# A minibinder on an archaeal diadenosine tetraphosphate hydrolase

The surface covered by this 65-residue minibinder ran from a hydrophobic patch near the N terminus of an archaeal diadenosine tetraphosphate hydrolase to neighboring loops bearing both acidic and basic side chains. No binding was measured: the structures were computed, and every outcome was inferred from them.

Target sequence: MDNCLFCGIVEERIPAYKIYEDNKHIAILDIYPAVRGQSLVLPKKHHGSYVFEMKEDDYVALMVASRNVAKLTDDKLRSLRTCMVMEGMEVNHAHIKLYPIYEVLTNIASGTIDLNKYPGHINTKHGERMSESELEKVLVKFK

Starting binder sequence: SMSWAELAEMAISQYRQNGRDDEADALERAVENNGDDDDGGSSAERFYANMSKRDLIDMLQMRMS

Predicted structure:
């Protein structure tokens, strides 16, 4: 789709920091991350942003790719876990937002949360633009 | 690589999709005037006329989330 930002990224017309690719998907780093390593998983084919309206096989494939990226992220960035959010309010191309969580739980097995470190929600508000140098440092972790 | 006009058209489309028609109109007028920054346009139109390709890319990337 000629005027879609994410189609432009898939076609490499718009620069991005790609951390994952399979036959039907890519994952890229968010440039305005709220947390280090925040990423988006998107299908290469254009689908509308309301993921729950996707055909079942496309939806399942996107979810599997998102899980693969989350596991890769936890492994490479040493996060405790990754949270998954679907919003799709700004760019009308299907994408899953992934938020790595680092230091919020005192005991993951017990589910105990350090309330001084966890605000009780995932904040999807844009962070500050991360510098190209810092983005490259994160990208290298995935190579 | 995309030209300034192509990047601007992508941004216009994004604004329209988000119901931000005033911003879309201002950017569209800046495209129509080839970035001329004379005093004949609105302050919003002049803002867009002065954006570089890098500025447009940054603006688009900010909306990725």
């Amino acid at each position: 789709m000629d005027n879609c930002l994410f189609c432009g990224i898939v076609e490499e017309r718009i620069p991005a920091y790609k951390i994952y690719e399979d036959n039907k998907h890519i994952a890229i780093l968010d440039i305005y991350p709220a947390v280090r390593g925040q990423s988006l998983v998107l299908p290469k084919k254009h689908h509308g942003s309301y993921v729950f309206e996707m055909k079942e096989d496309d939806y399942v494939a996107l979810m599997v790719a998102s899980r693969n990226v989350a596991k890769l992220t936890d492994d490479k960035l040493r996060s405790l876990r990754t949270c998954m959010v679907m919003e799709g309010m700004e760019v009308n191309h299907a994408h899953i937002k992934l938020y790595p969580i680092y230091e919020v739980l005192t005991n993951i097995a017990s589910g105990t949360i350090d309330l001084n470190k966890y605000p009780g929600h995932i904040n999807t508000k844009h962070g500050e633009r991360m510098s190209e140098s810092e983005l490259e440092k994160v990208l290298v972790k995935f190579k | 690589s995309m030209s300034w006009a192509e990047l601007a058209e992508m941004a216009i489309s994004q604004y329209r999709q988000n119901g931000r028609d005033d911003e879309a109109d201002a950017l569209e007028r800046a495209v129509e005037n080839n970035g001329d920054d004379d005093d004949g346009g609105s302050s919003a139109e002049r803002f867009y006329a002065n954006m570089s390709k890098r500025d447009l890319i940054d603006m688009l990337q900010m909306r990725m989330s």

The binder's first helix lay against target N3, C4, L5 and I14, and reached the target loop around E90. Its last helix crossed target L5, P15, I31 and Y32, and formed salt bridges with target E90, R129 and E132.

At each step, a script made substitutions in the baseline, the best design up to that point. Below, residues belong to the binder unless marked as the target's.

## The rim at target Y32 and E90

Step 1, N18K+M62Y, was predicted to bind far worse than the starting design. N18 had hydrogen-bonded to the backbone of target E90, and M62 had rested against target Y32. Lysine near a glutamate and tyrosine beside a tyrosine were chemically plausible pairings, yet the variant had no reliable binding arrangement in which to examine them.

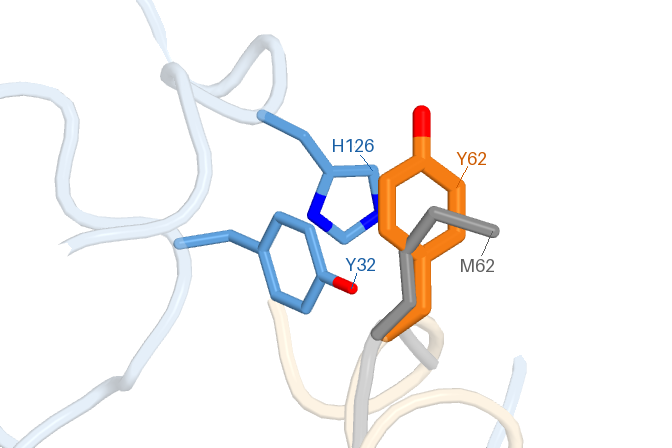
M62Y beside target Y32 and H126, with the old side chain in gray, the new one in orange and target residues in blue. Here and below, any dashes link polar atoms that lie close in one sampled model; the description keeps to bonds found in a majority of the models.

In step 2, M2K+Q17N+Q61Y+M62P also came out far behind in the prediction, and its placement was uncertain. M2 had covered target R13 and I14, while Q61 had hydrogen-bonded to the backbone of target P15. Lysine may have been repelled by the arginine, and proline, lacking an amide hydrogen, may have disturbed the last helix.

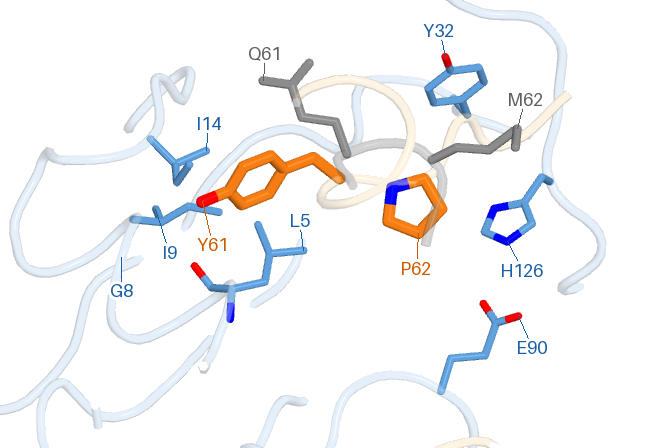
Q61Y+M62P laid onto the earlier design's pose, near target L5, I9, Y32 and H126.

M62R+R63F, in step 3, was predicted to be highly advantageous and became the baseline. R62 kept the contact with target Y32, as suited a long side chain able to lie along an aromatic ring. F63 gave up the salt bridge to target E90 and only grazed target L5, E90 and V91. Nearby, Q61 gained a hydrogen bond to target R129, and S65 settled against target H126. The pair may have seated the helix end better, although neither substitution could be credited alone.

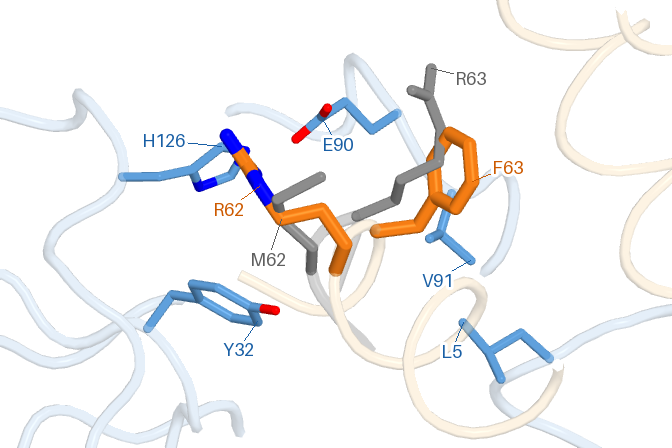
M62R+R63F among target L5, Y32, E90, V91 and H126.

## The hydrophobic patch around target L5

Step 4 introduced M2Y+M10V+L60V+Q61H, which was expected to hurt binding. Y2 retained the contacts of methionine, V10 lost target C4, and V60 still met target L5. H61 kept the bond to the backbone of target P15 and added contact with target A16, but lost the bond to target R129. Elsewhere, M64 slipped off target L5 and I9, and Q17 lost a backbone hydrogen bond at target N92. Two shorter side chains may have left the patch less well covered.

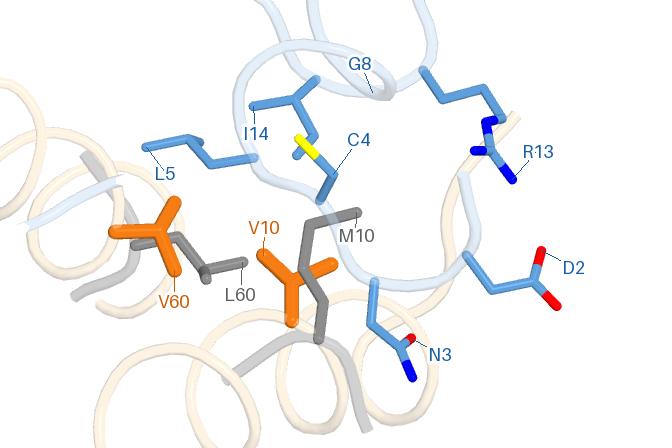
M10V+L60V beside target N3, C4, L5 and I14.

The D58Q+M64I pair of step 5 was predicted to be tolerated, with no clear gain, so the baseline stayed. Q58 made only glancing contact in place of the salt bridge to target R129. M64 had touched target L5, F6, I9 and I31, whereas I64 met target I9 and L40. The salt bridge therefore appeared dispensable, at least in this combination.

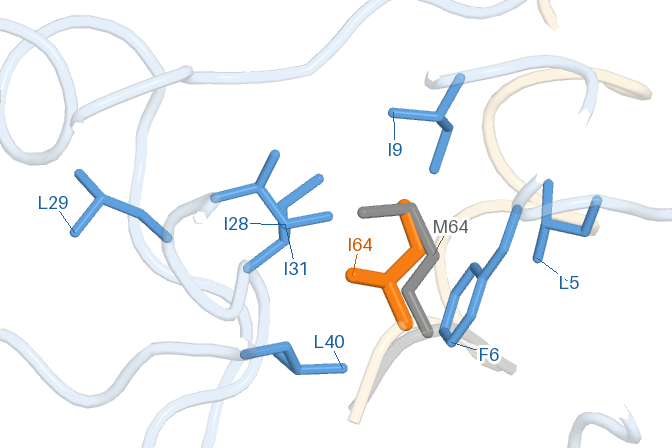
M64I among target L5, F6, I9, I31 and L40.

With M10V+N34E+L60V+M64A, step 6 came out behind in the prediction. V10 lost target C4 and I14, V60 stayed on target L5, and A64 reached only target F6. Position 34 had no lasting target contact before or after, and Q61 lost its bond to target R129. Trimming three hydrophobic side chains together may have sacrificed too much packing.

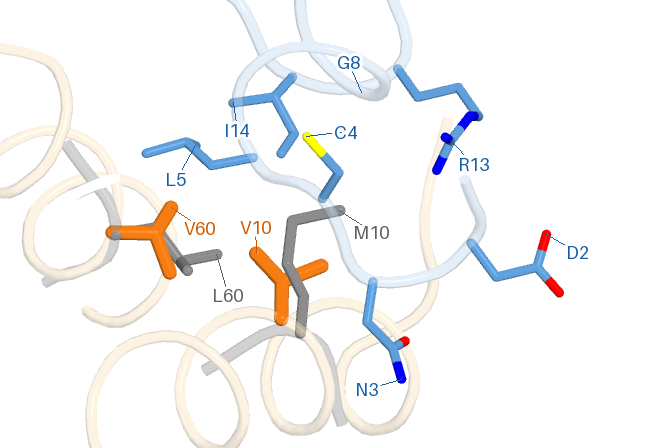
M10V+L60V near target N3, C4, L5 and I14.

Step 7, L7I+E9H+M10V+Q61D, was predicted to be severely damaging and gave no dependable model of the complex. L7 and E9 had only brushed the target, while M10 and Q61 had been well engaged. Aspartate was shorter than glutamine and, if ionized, could not donate a hydrogen bond to the backbone carbonyl of target P15, which offered one possible cause.

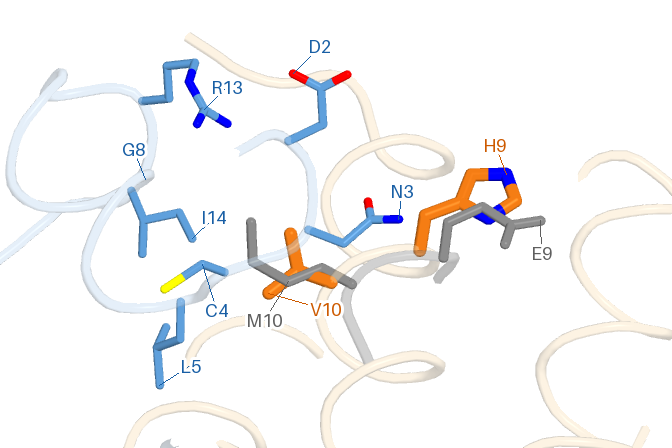
M10V+E9H near target N3, C4, L5 and I14.

For M10P+Q17S+D58S+F63V in step 8, predicted binding was again far worse, and the binder could not be placed with confidence. Proline within the first helix probably distorted the segment facing target N3, C4, L5 and I14. The two serines also replaced the side chains that had bonded to target N92 and R129.

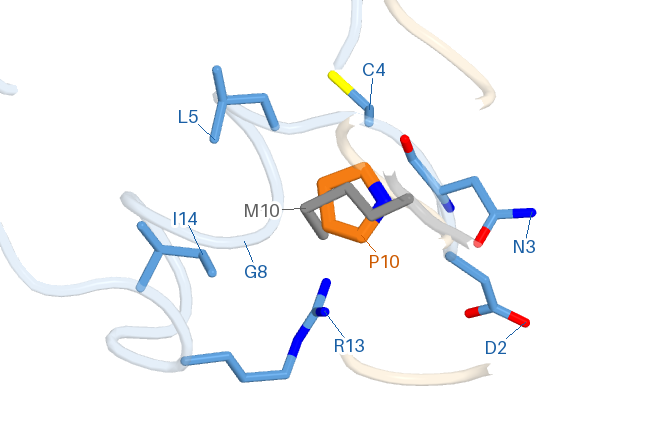
M10P laid onto the earlier design's pose, beside target N3, C4, L5 and I14.

E9P+M10F+L60I+Q61K left step 9 far behind in the prediction. F10 spread onto target G8 and R13 but left target L5, which M64 also lost and I60 still touched. K61 kept the bond to target P15 but not the one to target R129, a like charge. P9 remained at the edge of the interface, where it may nonetheless have strained the helix.

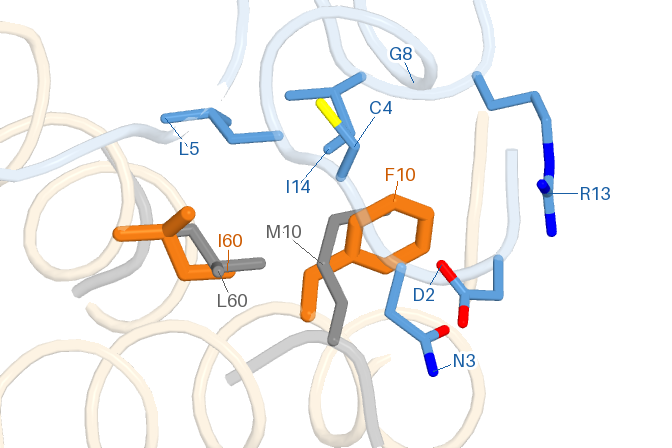
M10F+L60I against target N3, L5, G8, R13 and I14.

## Polar contacts at target E90, H126 and R129

Step 10 combined Q14Y+D58E+Q61E+R62T and was expected to hurt greatly. No convincing complex emerged. Q14 had hydrogen-bonded to the backbone of target E90, and R62 had lain along target Y32. Glutamate at 61 preserved the size of glutamine but not its hydrogen-bond donor, and threonine at 62 may have been too short to reach the ring.

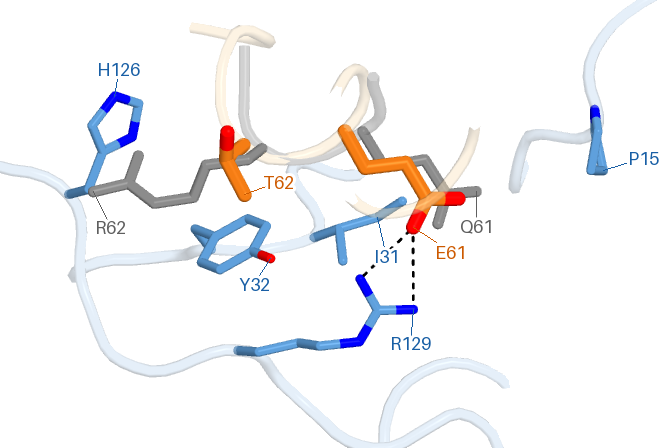
Q61E+R62T near target P15, I31, Y32, H126 and R129.

In step 11, E9F+Q14A+N18K+D58E was predicted to bind far worse, again without a well-defined placement. It removed both amides, Q14 and N18, that had bonded to the backbone of target E90, and may thus have unmoored the first helix. The extra length of E58 could also have upset its pairing with target R129.

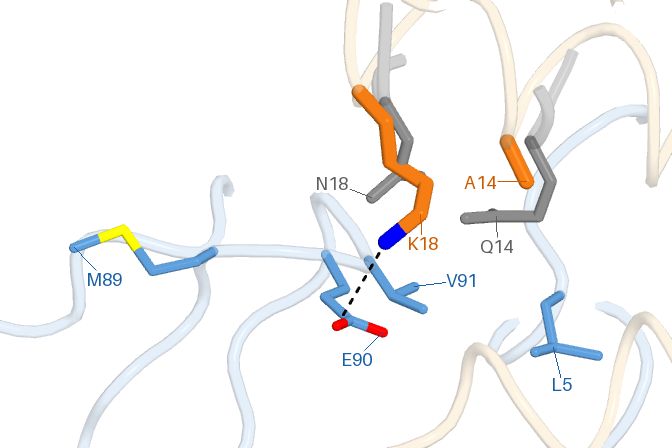
N18K+Q14A facing target L5, M89, E90 and V91.

The prediction put step 12, M10E+L60P+R62S+S65R, far behind as well, and left the arrangement unresolved. Likely liabilities included a charge facing the hydrophobic patch and a helix-breaking proline where leucine had met target L5. The side chains that had contacted target Y32 and H126 were replaced too.

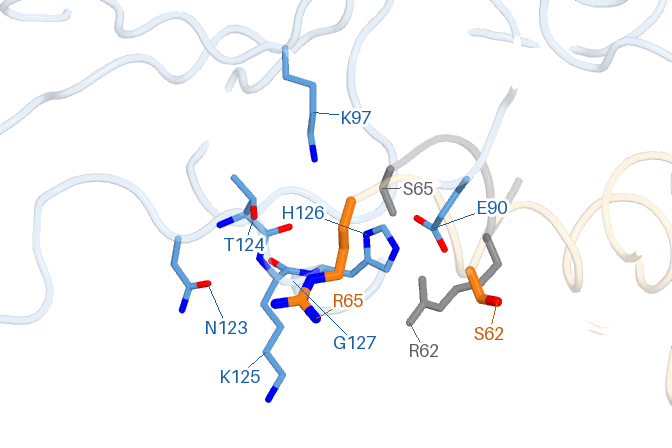
S65R+R62S laid onto the earlier design's pose, near target E90, K97 and H126.

D58Y+L60N, in step 13, was predicted to be very damaging, and no trustworthy complex was obtained. Since the salt bridge to target R129 had been given up harmlessly in step 5, its loss seemed an insufficient explanation. The bulk of tyrosine, or a polar asparagine against target L5, was a likelier cause.

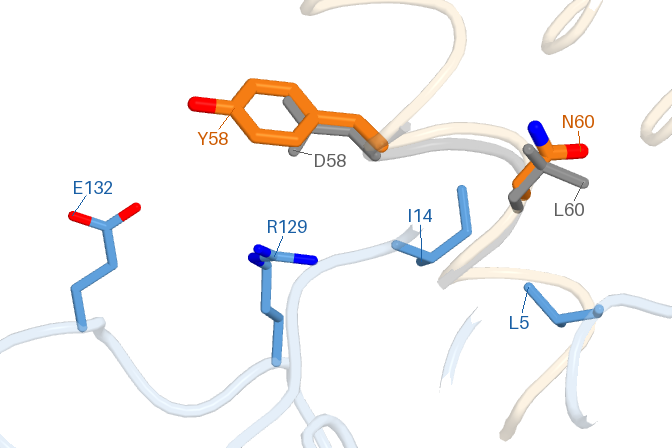
D58Y+L60N laid onto the earlier design's pose, near target L5, I14, R129 and E132.

## The binder's termini and first helix

Step 14, E9K+S13I+M64R+S65A, was predicted to bind worse. The binder shifted, and R64 left the hydrophobic site for a salt bridge with target E87 and hydrogen bonds to target E90, V91 and T124. A65 moved from target H126 to target F6, L40 and H95. I13 still touched target N3, and K9 made no lasting contact. Arginine may have drawn the helix end toward polar partners, at the expense of the bonds from Q17 and Q61 to target N92 and R129.

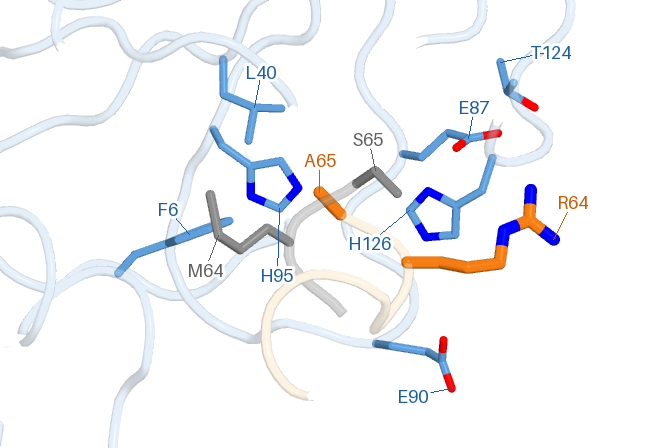
M64R+S65A with the old binder laid onto the new pose, among target F6, L40, E87, E90 and H95.

L7Y+M64Y came out far behind in the prediction at step 15. Y7 gained a hydrogen bond to the backbone of target R13. Y64 kept the contacts of methionine, added target I28 and L40, and bonded to the backbone of target P15. These gains did not explain the result, but the rings may have crowded the interface, since M2, Q17 and S65 lost contacts with target I14, N92 and H126, respectively.

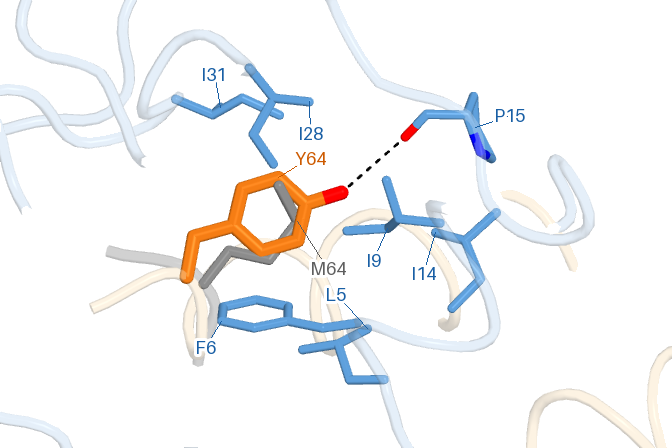
M64Y among target L5, F6, I9, P15, I28 and I31.

In step 16, M2Y+M10V+Q61H+M64A was predicted to bind better and became the baseline. Y2 lay against target R13 and I14 and added a backbone-to-backbone hydrogen bond with the arginine. V10 met target N3, L5 and I14, while A64 touched only target F6. H61 held the bond to target P15 and reached target A16, though it lost target R129. Both D58 and S65 gained hydrogen bonds with target Y32 that involved backbone atoms.

This variant differed from that of step 4 only in keeping L60 and carrying A64. Leucine may have preserved the fit at target L5 while alanine let the helix settle, but the two effects were not separated.

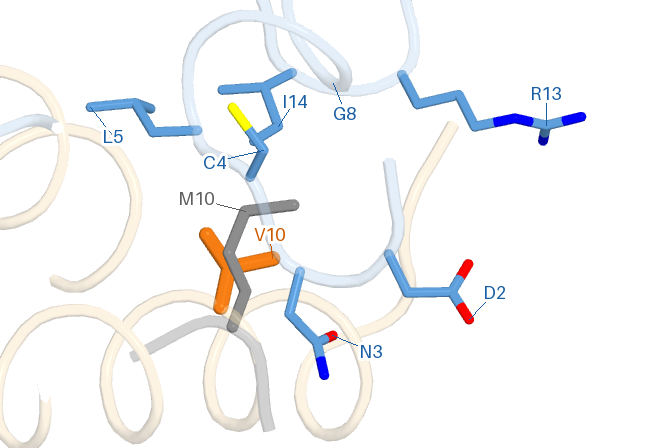
M10V beside target N3, C4, L5 and I14.

Step 17, Y2E+Q17F+N18Q+L60Q, was expected to hurt badly. E2 formed a salt bridge with target R13 but left target I14. F17 made fuller contact with the target's E90 loop, and Q18 bonded to its backbone, while Q14 lost its own bond there. Q60 still touched target L5, although a polar amide was probably a poor partner for leucine. The baseline was kept.

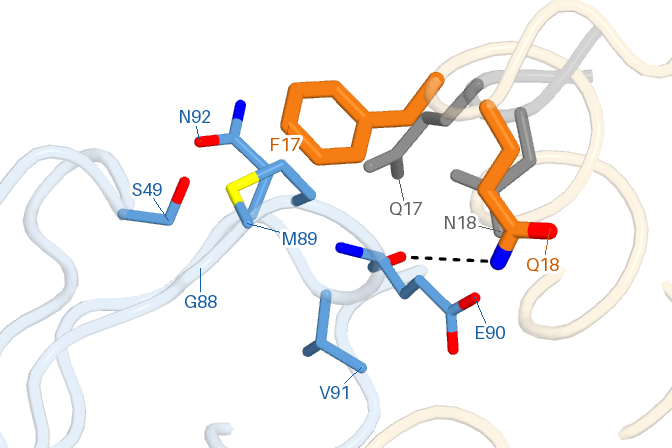
Q17F+N18Q against target M89, E90, V91 and N92.

## The interface as a whole

The best design was that of step 16, carrying M2Y+M10V+Q61H+M62R+R63F+M64A. It was predicted to bind far better than the starting design, with a confidently modelled interface.

Final binder sequence: SYSWAELAEVAISQYRQNGRDDEADALERAVENNGDDDDGGSSAERFYANMSKRDLIDMLHRFAS

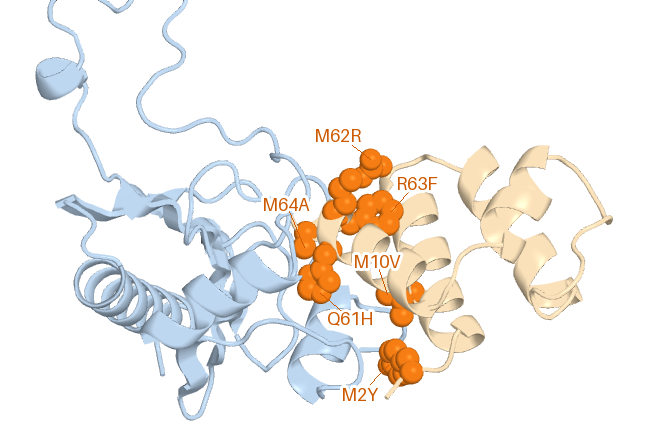
The final complex, with the target in pale blue, the binder in pale orange and the side chains that differ from the start as orange spheres.

The predictions favored modestly sized hydrophobic side chains over the patch at target L5, F6 and I14: valine or methionine at 10, leucine at 60, and alanine, methionine or isoleucine at 64. Every variant that replaced L60 fell behind, though always alongside other substitutions. Tyrosine at 2 suited the edge formed by target R13 and I14.

Around this patch, the favored designs had a neutral hydrogen-bond donor at 61 for the backbone of target P15, and the amides Q14 and N18 at the target's E90 loop. They paired R62, lying along target Y32, with F63, and kept a small polar S65 near target H126. R54 and D58 supplied salt bridges to target E132 and R129, although the latter appeared optional.

The predictions argued against prolines in the contacting helices, polar replacements at 60, charges at 10 or 61, and tyrosine or arginine at 64, all judged from combined substitutions. They favored preserving the fit of both helices over adding salt bridges or bulk at any one position.